Changing a minibinder against a Terrihabitans DUF192 protein

The target is a DUF192 domain-containing protein from Terrihabitans.

Target sequence: MTVAAQAAGFSPLTIETKSGAHAFQVEVAADDTTRATGLMYRRTLDADKGMLFDFGRTQPVAMWMQNTYVALDMVFILPDGTVHRVEDHTTPLSTRSIESGVDVRYVLELPAGTADRIGIVRGSKVKHAIIGK

Starting binder sequence: DDEEDYENLTEEELEELKKIAKKIAKIFKKKGLSEEERFKLFTILANEYGVSQYFYPVLYKLAMKLFLQ

All structures and outcomes here are computed predictions, and none has been measured in an experiment.

Q: The binder's Pro57, in helix 4, rests against the target's Trp64, while Asp2, in helix 1, has no regular partner. What does Asp2Glu+Pro57Val do?

A: It scores below the starting sequence, which remains the working design. The variant cannot be placed reliably on the target. Valine may fit Trp64 less well than proline's ring, though the two changes are not tested apart.

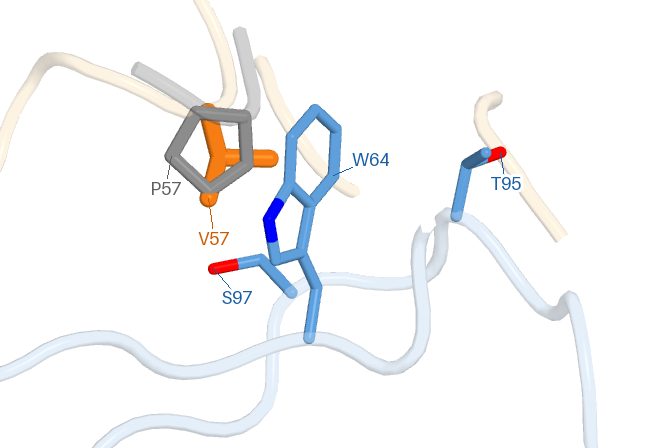
Pro57Val near the target's Trp64, Thr95 and Ser97, with the old side chain gray, the new one orange and target residues blue. Only one of the repeated predictions is pictured each time, with dashes for its possible hydrogen bonds; a bond that most other predictions lack is treated as absent in the text.

Q: In binder helix 3, Glu36 lies against the target's Tyr41 and Thr43 against its Ala36. How does Glu36Arg+Thr43Val fare?

A: Predicted affinity rises, and both changes enter the working design. Each new residue keeps the same partner. Valine replaces threonine's hydroxyl with a methyl, which plausibly suits the nonpolar Ala36, and arginine can lie favorably along a tyrosine ring. Either could supply the gain.

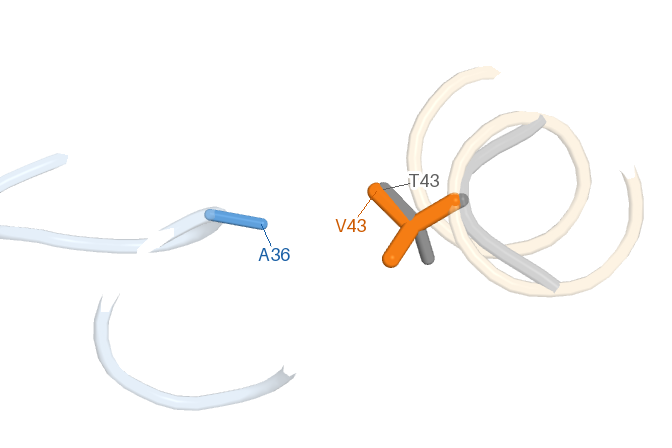
Thr43Val beside the target's Ala36.

Q: The binder's Glu35, in helix 3, grazes the target's Gln66 and Asn67, and Pro57 meets its Trp64. What follows from Glu35Asn+Pro57Phe?

A: The calculation strongly disfavors it and finds no dependable bound arrangement. A bulky, wholly nonpolar ring may be hard to accommodate beside Trp64, although the change at 35 could contribute.

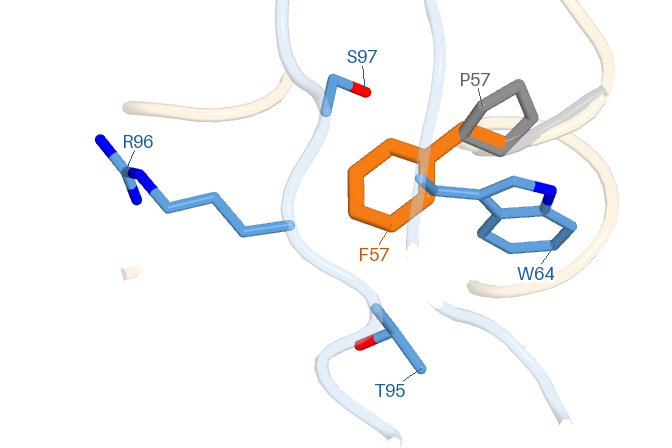
Pro57Phe overlaid on the earlier design's pose, with the target's Trp64, Thr95, Arg96 and Ser97.

Q: Ser52, in a binder loop, has no lasting contact, while Gln53, in helix 4, hydrogen bonds to the target's Arg35. What about Ser52Asn+Gln53Asn?

A: This scores above the working design and replaces it. Asn53 keeps the bond to Arg35 with a shorter side chain, and Asn52 adds one to the target's Gln59. The added bond is a likely reason, but the credit belongs to the pair.

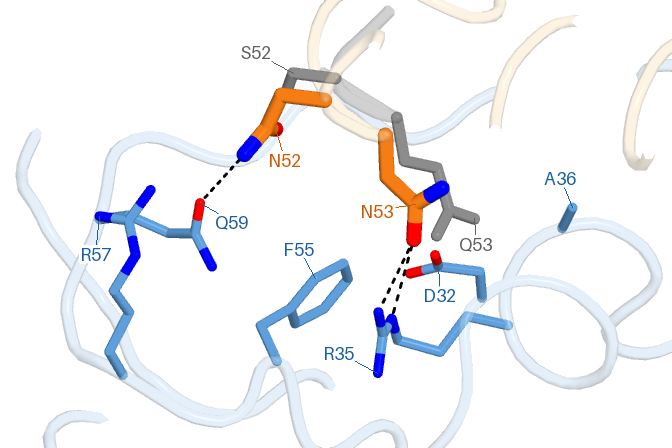
Ser52Asn+Gln53Asn among the target's Asp32, Arg35, Phe55 and Gln59.

Q: The binder's Val43 and Tyr56 both touch the target's Ala36, and Tyr60, in helix 4, covers its Trp64 and Gln66. Where does Val43Gln+Tyr56Phe+Tyr60Val land?

A: It scores far below the working design, with no trustworthy model of the complex. A longer, polar residue at 43 and the loss of a broad ring at 60 could each spoil the packing. The part played by Tyr56's hydroxyl cannot be separated.

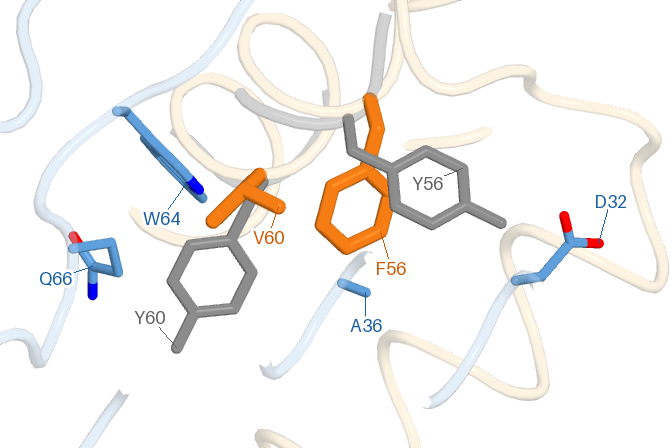
Tyr56Phe+Tyr60Val overlaid on the earlier pose, with the target's Asp32, Ala36, Trp64 and Gln66.

Q: Asp5, in binder helix 1, brushes the target's Thr95, Arg96 and Ser97, and Phe39, in helix 3, presses on its Met40 and Trp64. What comes of Asp5Phe+Phe39Trp?

A: Predicted affinity holds about level, and neither change is kept. Trp39 retains both partners and also reaches the target's Ala36. Phe5 finds no steady contact, and the salt bridge from binder Glu4 to target Arg96 disappears. Gain and loss may cancel.

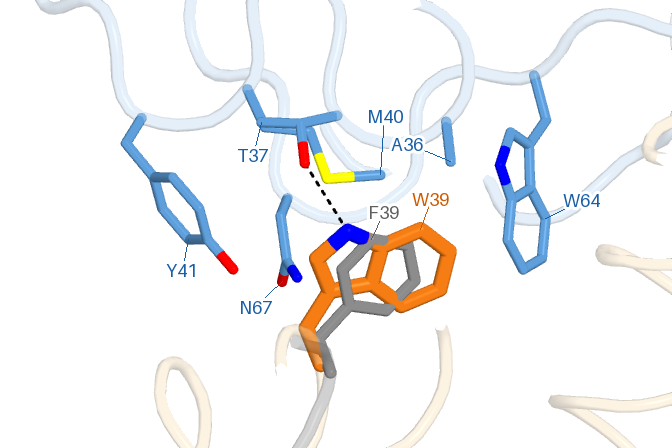
Phe39Trp with the target's Ala36, Met40, Tyr41 and Trp64.

Q: Asn47, in binder helix 3, just reaches the target's Asp32, and Pro57 sits on its Trp64. How is Asn47His+Pro57Met judged?

A: Predicted affinity falls sharply. The binder's placement becomes uncertain, so no contacts explain the drop. Flexible methionine may be a poor substitute for compact proline, or histidine may crowd Asp32.

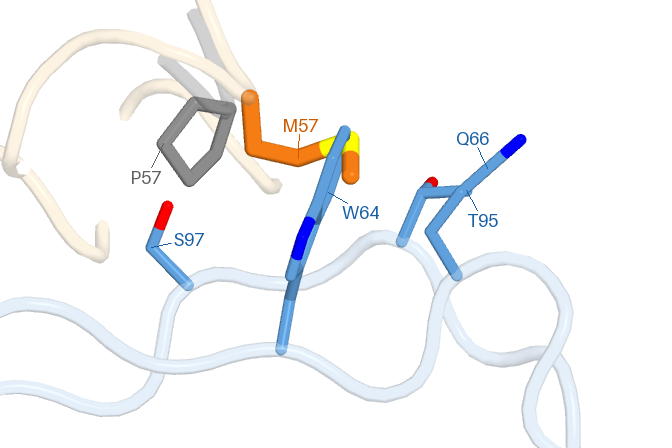
Pro57Met overlaid on the earlier pose, with the target's Trp64, Gln66, Thr95 and Ser97.

Q: Asn8, in a binder loop, skims the target's Glu99. Binder Phe39 contacts target Met40 and Trp64, and Tyr54, in helix 4, lies across target Pro60, Val61 and Ala62 and hydrogen bonds to Glu99. What does Asn8His+Phe39Gln+Tyr54Ile bring?

A: The variant is heavily disfavored, and no convincing complex emerges. Removing two aromatic rings probably strips away nonpolar packing, and isoleucine's side chain cannot hydrogen bond to Glu99.

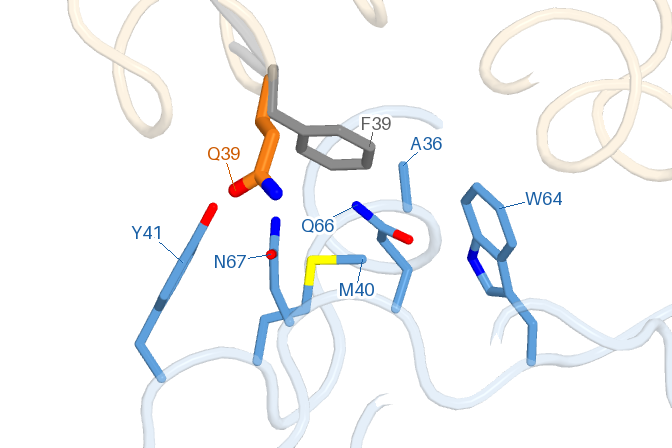
Phe39Gln overlaid on the earlier pose, with the target's Met40, Tyr41, Trp64 and Gln66.

Q: Glu4, in binder helix 1, forms a salt bridge with the target's Arg96, and Asn8 lightly touches its Glu99. What happens with Glu4Arg+Asn8Tyr?

A: It scores below the working design. Tyr8 settles against the target's Ser97 and Glu99, hydrogen bonding to Ser97, but Arg4 puts a positive charge near Arg96. Binder Tyr54 also loses its bond and packing with Glu99, and binder Lys61 its bond to the backbone of target Thr95. Repulsion and these losses probably outweigh the new contacts.

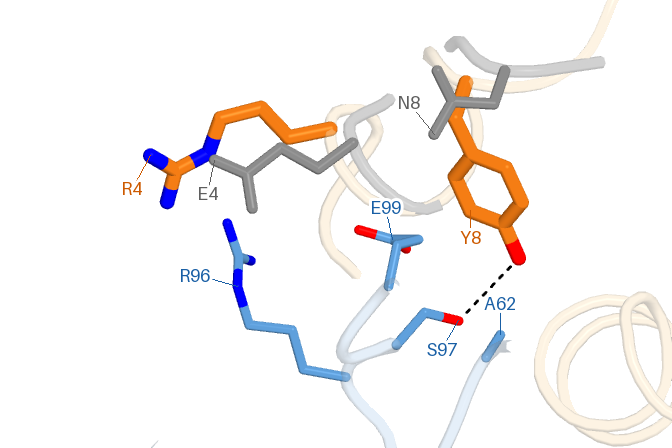
Glu4Arg+Asn8Tyr with the target's Ala62, Arg96, Ser97 and Glu99.

Q: Glu7, in binder helix 1, has no consistent partner, and Asn47 only grazes the target's Asp32. How does Glu7Lys+Asn47Ser compare?

A: The calculation favors it, and both changes are carried forward. Ser47 sits against Asp32 and hydrogen bonds to it, while Lys7 remains unengaged. A short hydroxyl side chain seems well placed for that carboxylate, though the charge reversal at 7 may also matter.

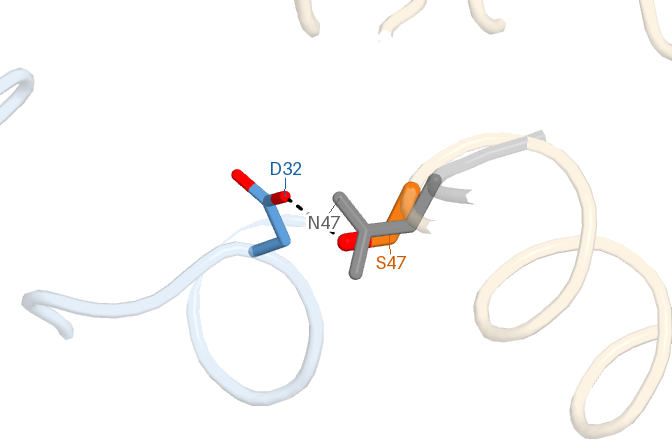
Asn47Ser beside the target's Asp32.

Q: In binder helix 4, Asn53 hydrogen bonds to the target's Arg35 and Tyr56 leans on its Ala36. What is the effect of Asn53Lys+Tyr56His?

A: Predicted affinity falls steeply, and the binding arrangement is left unresolved. Lysine would replace a hydrogen bond acceptor with a positive charge beside Arg35, and histidine may cover Ala36 less well than tyrosine.

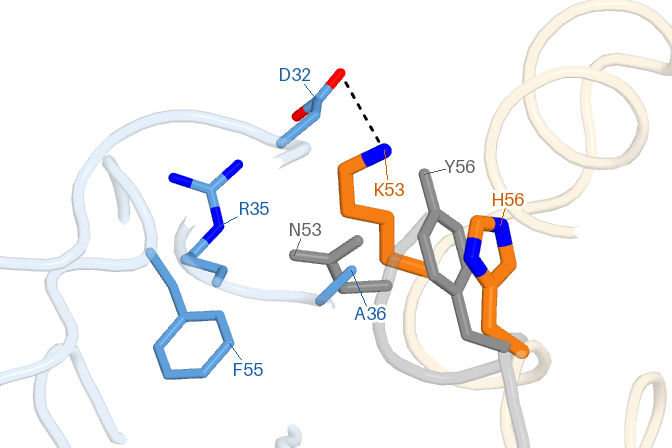
Asn53Lys+Tyr56His with the target's Asp32, Arg35, Ala36 and Phe55.

Q: Lys40 and Ile44, in binder helix 3, make no sustained contact, and Pro57 rests on the target's Trp64. What results from Lys40Leu+Ile44Lys+Pro57His?

A: Predicted affinity rises, and all three join the working design. His57 keeps the Trp64 contact and both touches and hydrogen bonds to the target's Ser97. Leu40 brushes the target's Thr37, and Lys44 has no partner. Histidine offers a polar group that valine, phenylalanine and methionine could not match, which may explain the difference, although each came with other changes.

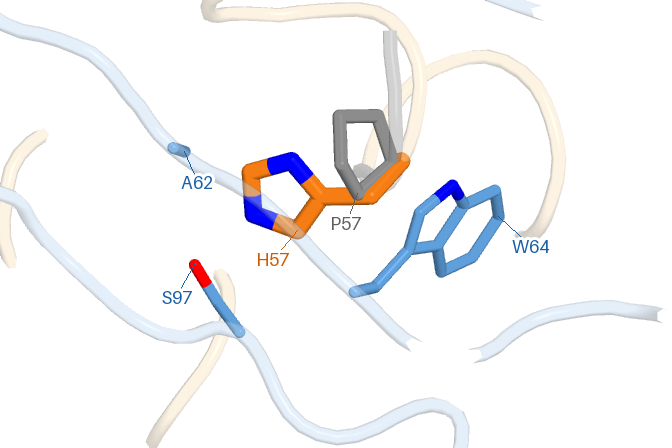
Pro57His with the target's Ala62, Trp64 and Ser97.

Q: The binder's Asn8 is at the edge of the target's Glu99, and Asn53 bonds to its Arg35. How does Asn8Ser+Asn53Arg turn out?

A: It scores far below the working design. Arg53 gains a salt bridge to the target's Asp32 and lies against its Phe55 and Arg35, bringing like charges together. Ser8 has no steady partner. Binder Asn52 loses its bond to target Gln59, and Val43 and Ser47 lose their packing on target Thr33 and Asp32. The salt bridge apparently cannot repay the repulsion and the disturbed neighbors.

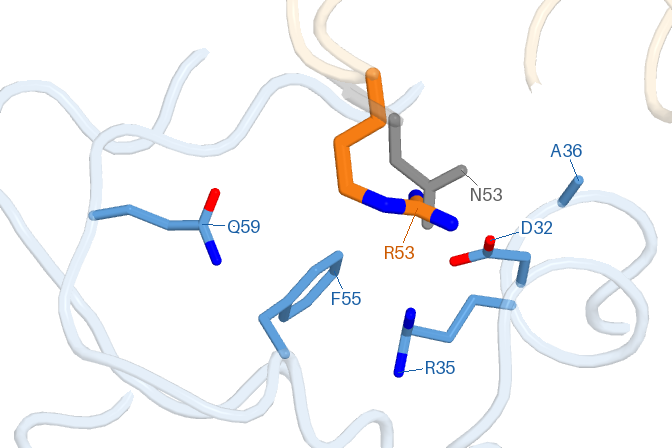
Asn53Arg among the target's Asp32, Arg35, Phe55 and Gln59.

Q: Neither Lys31, in binder helix 2, nor Leu68, in helix 4, regularly meets the target. What does Lys31Leu+Leu68Glu do?

A: The result is roughly a tie, so the working design stands. Neither new residue engages the target, which probably explains why the altered charges matter so little.

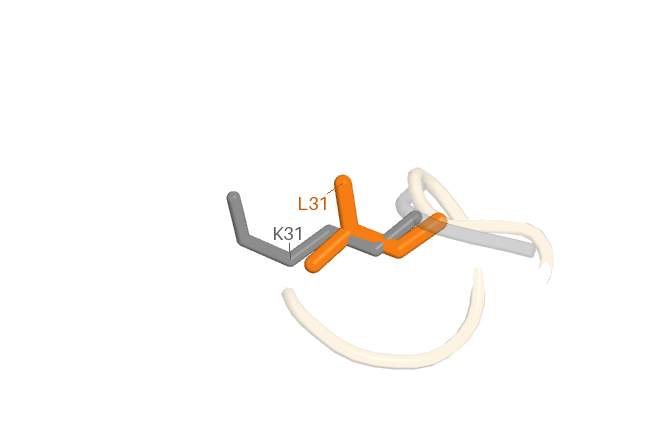
Lys31Leu, with no target residue near enough to draw.

Q: Ser34, in a binder loop, lacks a stable target contact, as does Lys31. What about Lys31Leu+Ser34Thr?

A: Predicted affinity is essentially unchanged, and the pair is not adopted. Both positions stay out of contact, so threonine's extra methyl presumably has nothing on the target to pack against.

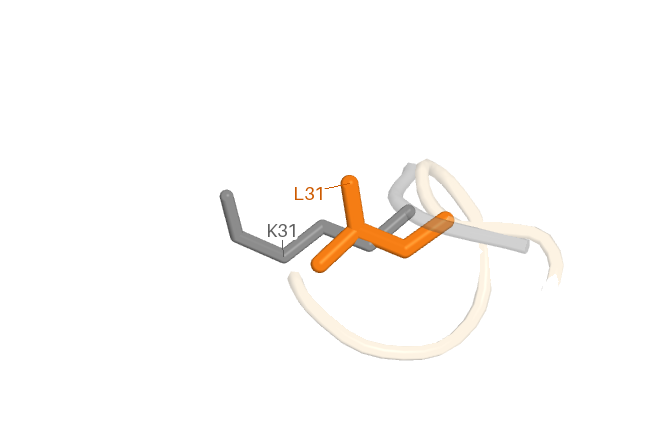
Lys31Leu in this variant, with no target residue within drawing range.

Q: The binder's Leu9, in a loop, and Lys31 have no steady hold on the target. Where does Leu9Val+Lys31Leu come out?

A: It scores about even with the working design, which is retained. Neither new side chain finds a partner. The bond from binder His57 to target Ser97 is lost without evident cost, a caution against crediting that bond alone for the earlier gain.

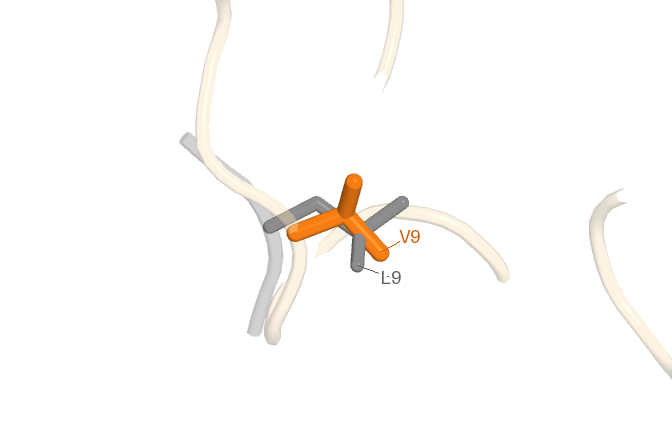
Leu9Val, with no target residue close enough to show.

Q: Along binder helix 4, Tyr56 touches the target's Ala36 and Tyr60 its Trp64. Lys61 lies against target Trp64 and Thr95, hydrogen bonding to the Thr95 backbone. How does Tyr56Phe+Tyr60His+Lys61Ala fare?

A: The calculation strongly disfavors it. Phe56 and His60 keep their partners, but Ala61 no longer reaches the target. Losing lysine's long chain and bonding amine is the most visible explanation, though the altered rings may add to the cost.

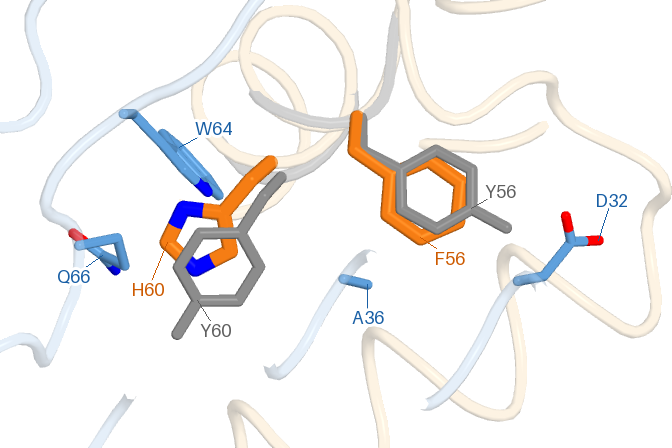
Tyr56Phe+Tyr60His with the target's Asp32, Ala36, Trp64 and Gln66.

Q: The binder's Arg36 lies on the target's Tyr41, Asn53 bonds to its Arg35, and Lys61 engages its Trp64 and Thr95. What follows from Arg36Glu+Asn53Gly+Lys61Asn?

A: Predicted affinity falls a long way, and the variant has no reliable placement. Glycine has no side chain to offer Arg35, asparagine may be too short to replace lysine, and Glu36 undoes part of an earlier favored pair. Their shares are unknown.

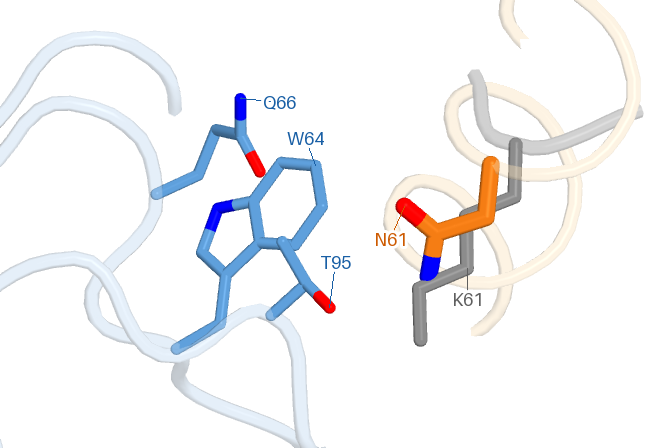
Lys61Asn with the target's Trp64, Gln66 and Thr95.

The best design overall carries Glu7Lys+Glu36Arg+Lys40Leu+Thr43Val+Ile44Lys+Asn47Ser+Ser52Asn+Gln53Asn+Pro57His. It scores far above the start, and its interface is predicted with confidence.

Final binder sequence: DDEEDYKNLTEEELEELKKIAKKIAKIFKKKGLSERERFLLFVKLASEYGVNNYFYHVLYKLAMKLFLQ

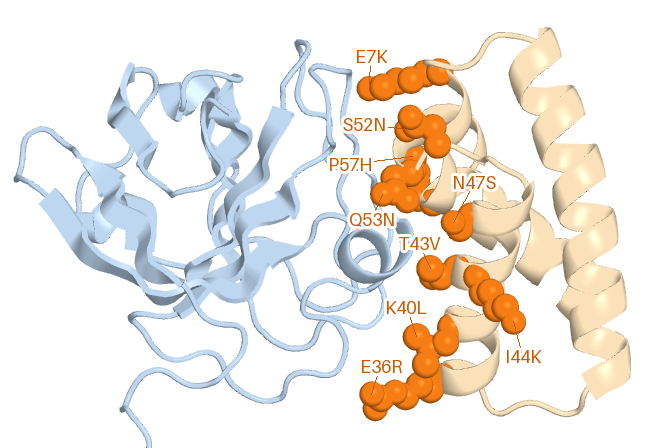
The whole final complex, with the target pale blue, the binder pale orange and side chains that differ from the start as orange spheres.

The predictions favor a binder whose helices 3 and 4 surround the target's Trp64, here with Phe39, His57, Tyr60 and Lys61. Position 39, which also meets target Met40, appears to want an aromatic ring, with tryptophan tolerated. Histidine suits 57, beside target Ser97, and lysine at 61 reaches the backbone of target Thr95. Binder Tyr54 combines packing on target Pro60, Val61 and Ala62 with a bond to Glu99. Val43 and Tyr56 cover the target's Ala36, and Arg36 lies on its Tyr41.

At the polar patch, the calculation prefers short, neutral hydrogen bonding residues: binder Ser47, Asn52 and Asn53 for target Asp32, Gln59 and Arg35, respectively. It disfavors variants that put positive charge beside the target's Arg35 or Arg96, remove the binder's aromatic rings, shorten Lys61, or place valine, phenylalanine or methionine at 57. Variants confined to positions away from the target make little difference. Since the changes all came in groups, each preference is an inference, but together the predictions favor keeping the aromatic contacts and adding compact polar ones around them.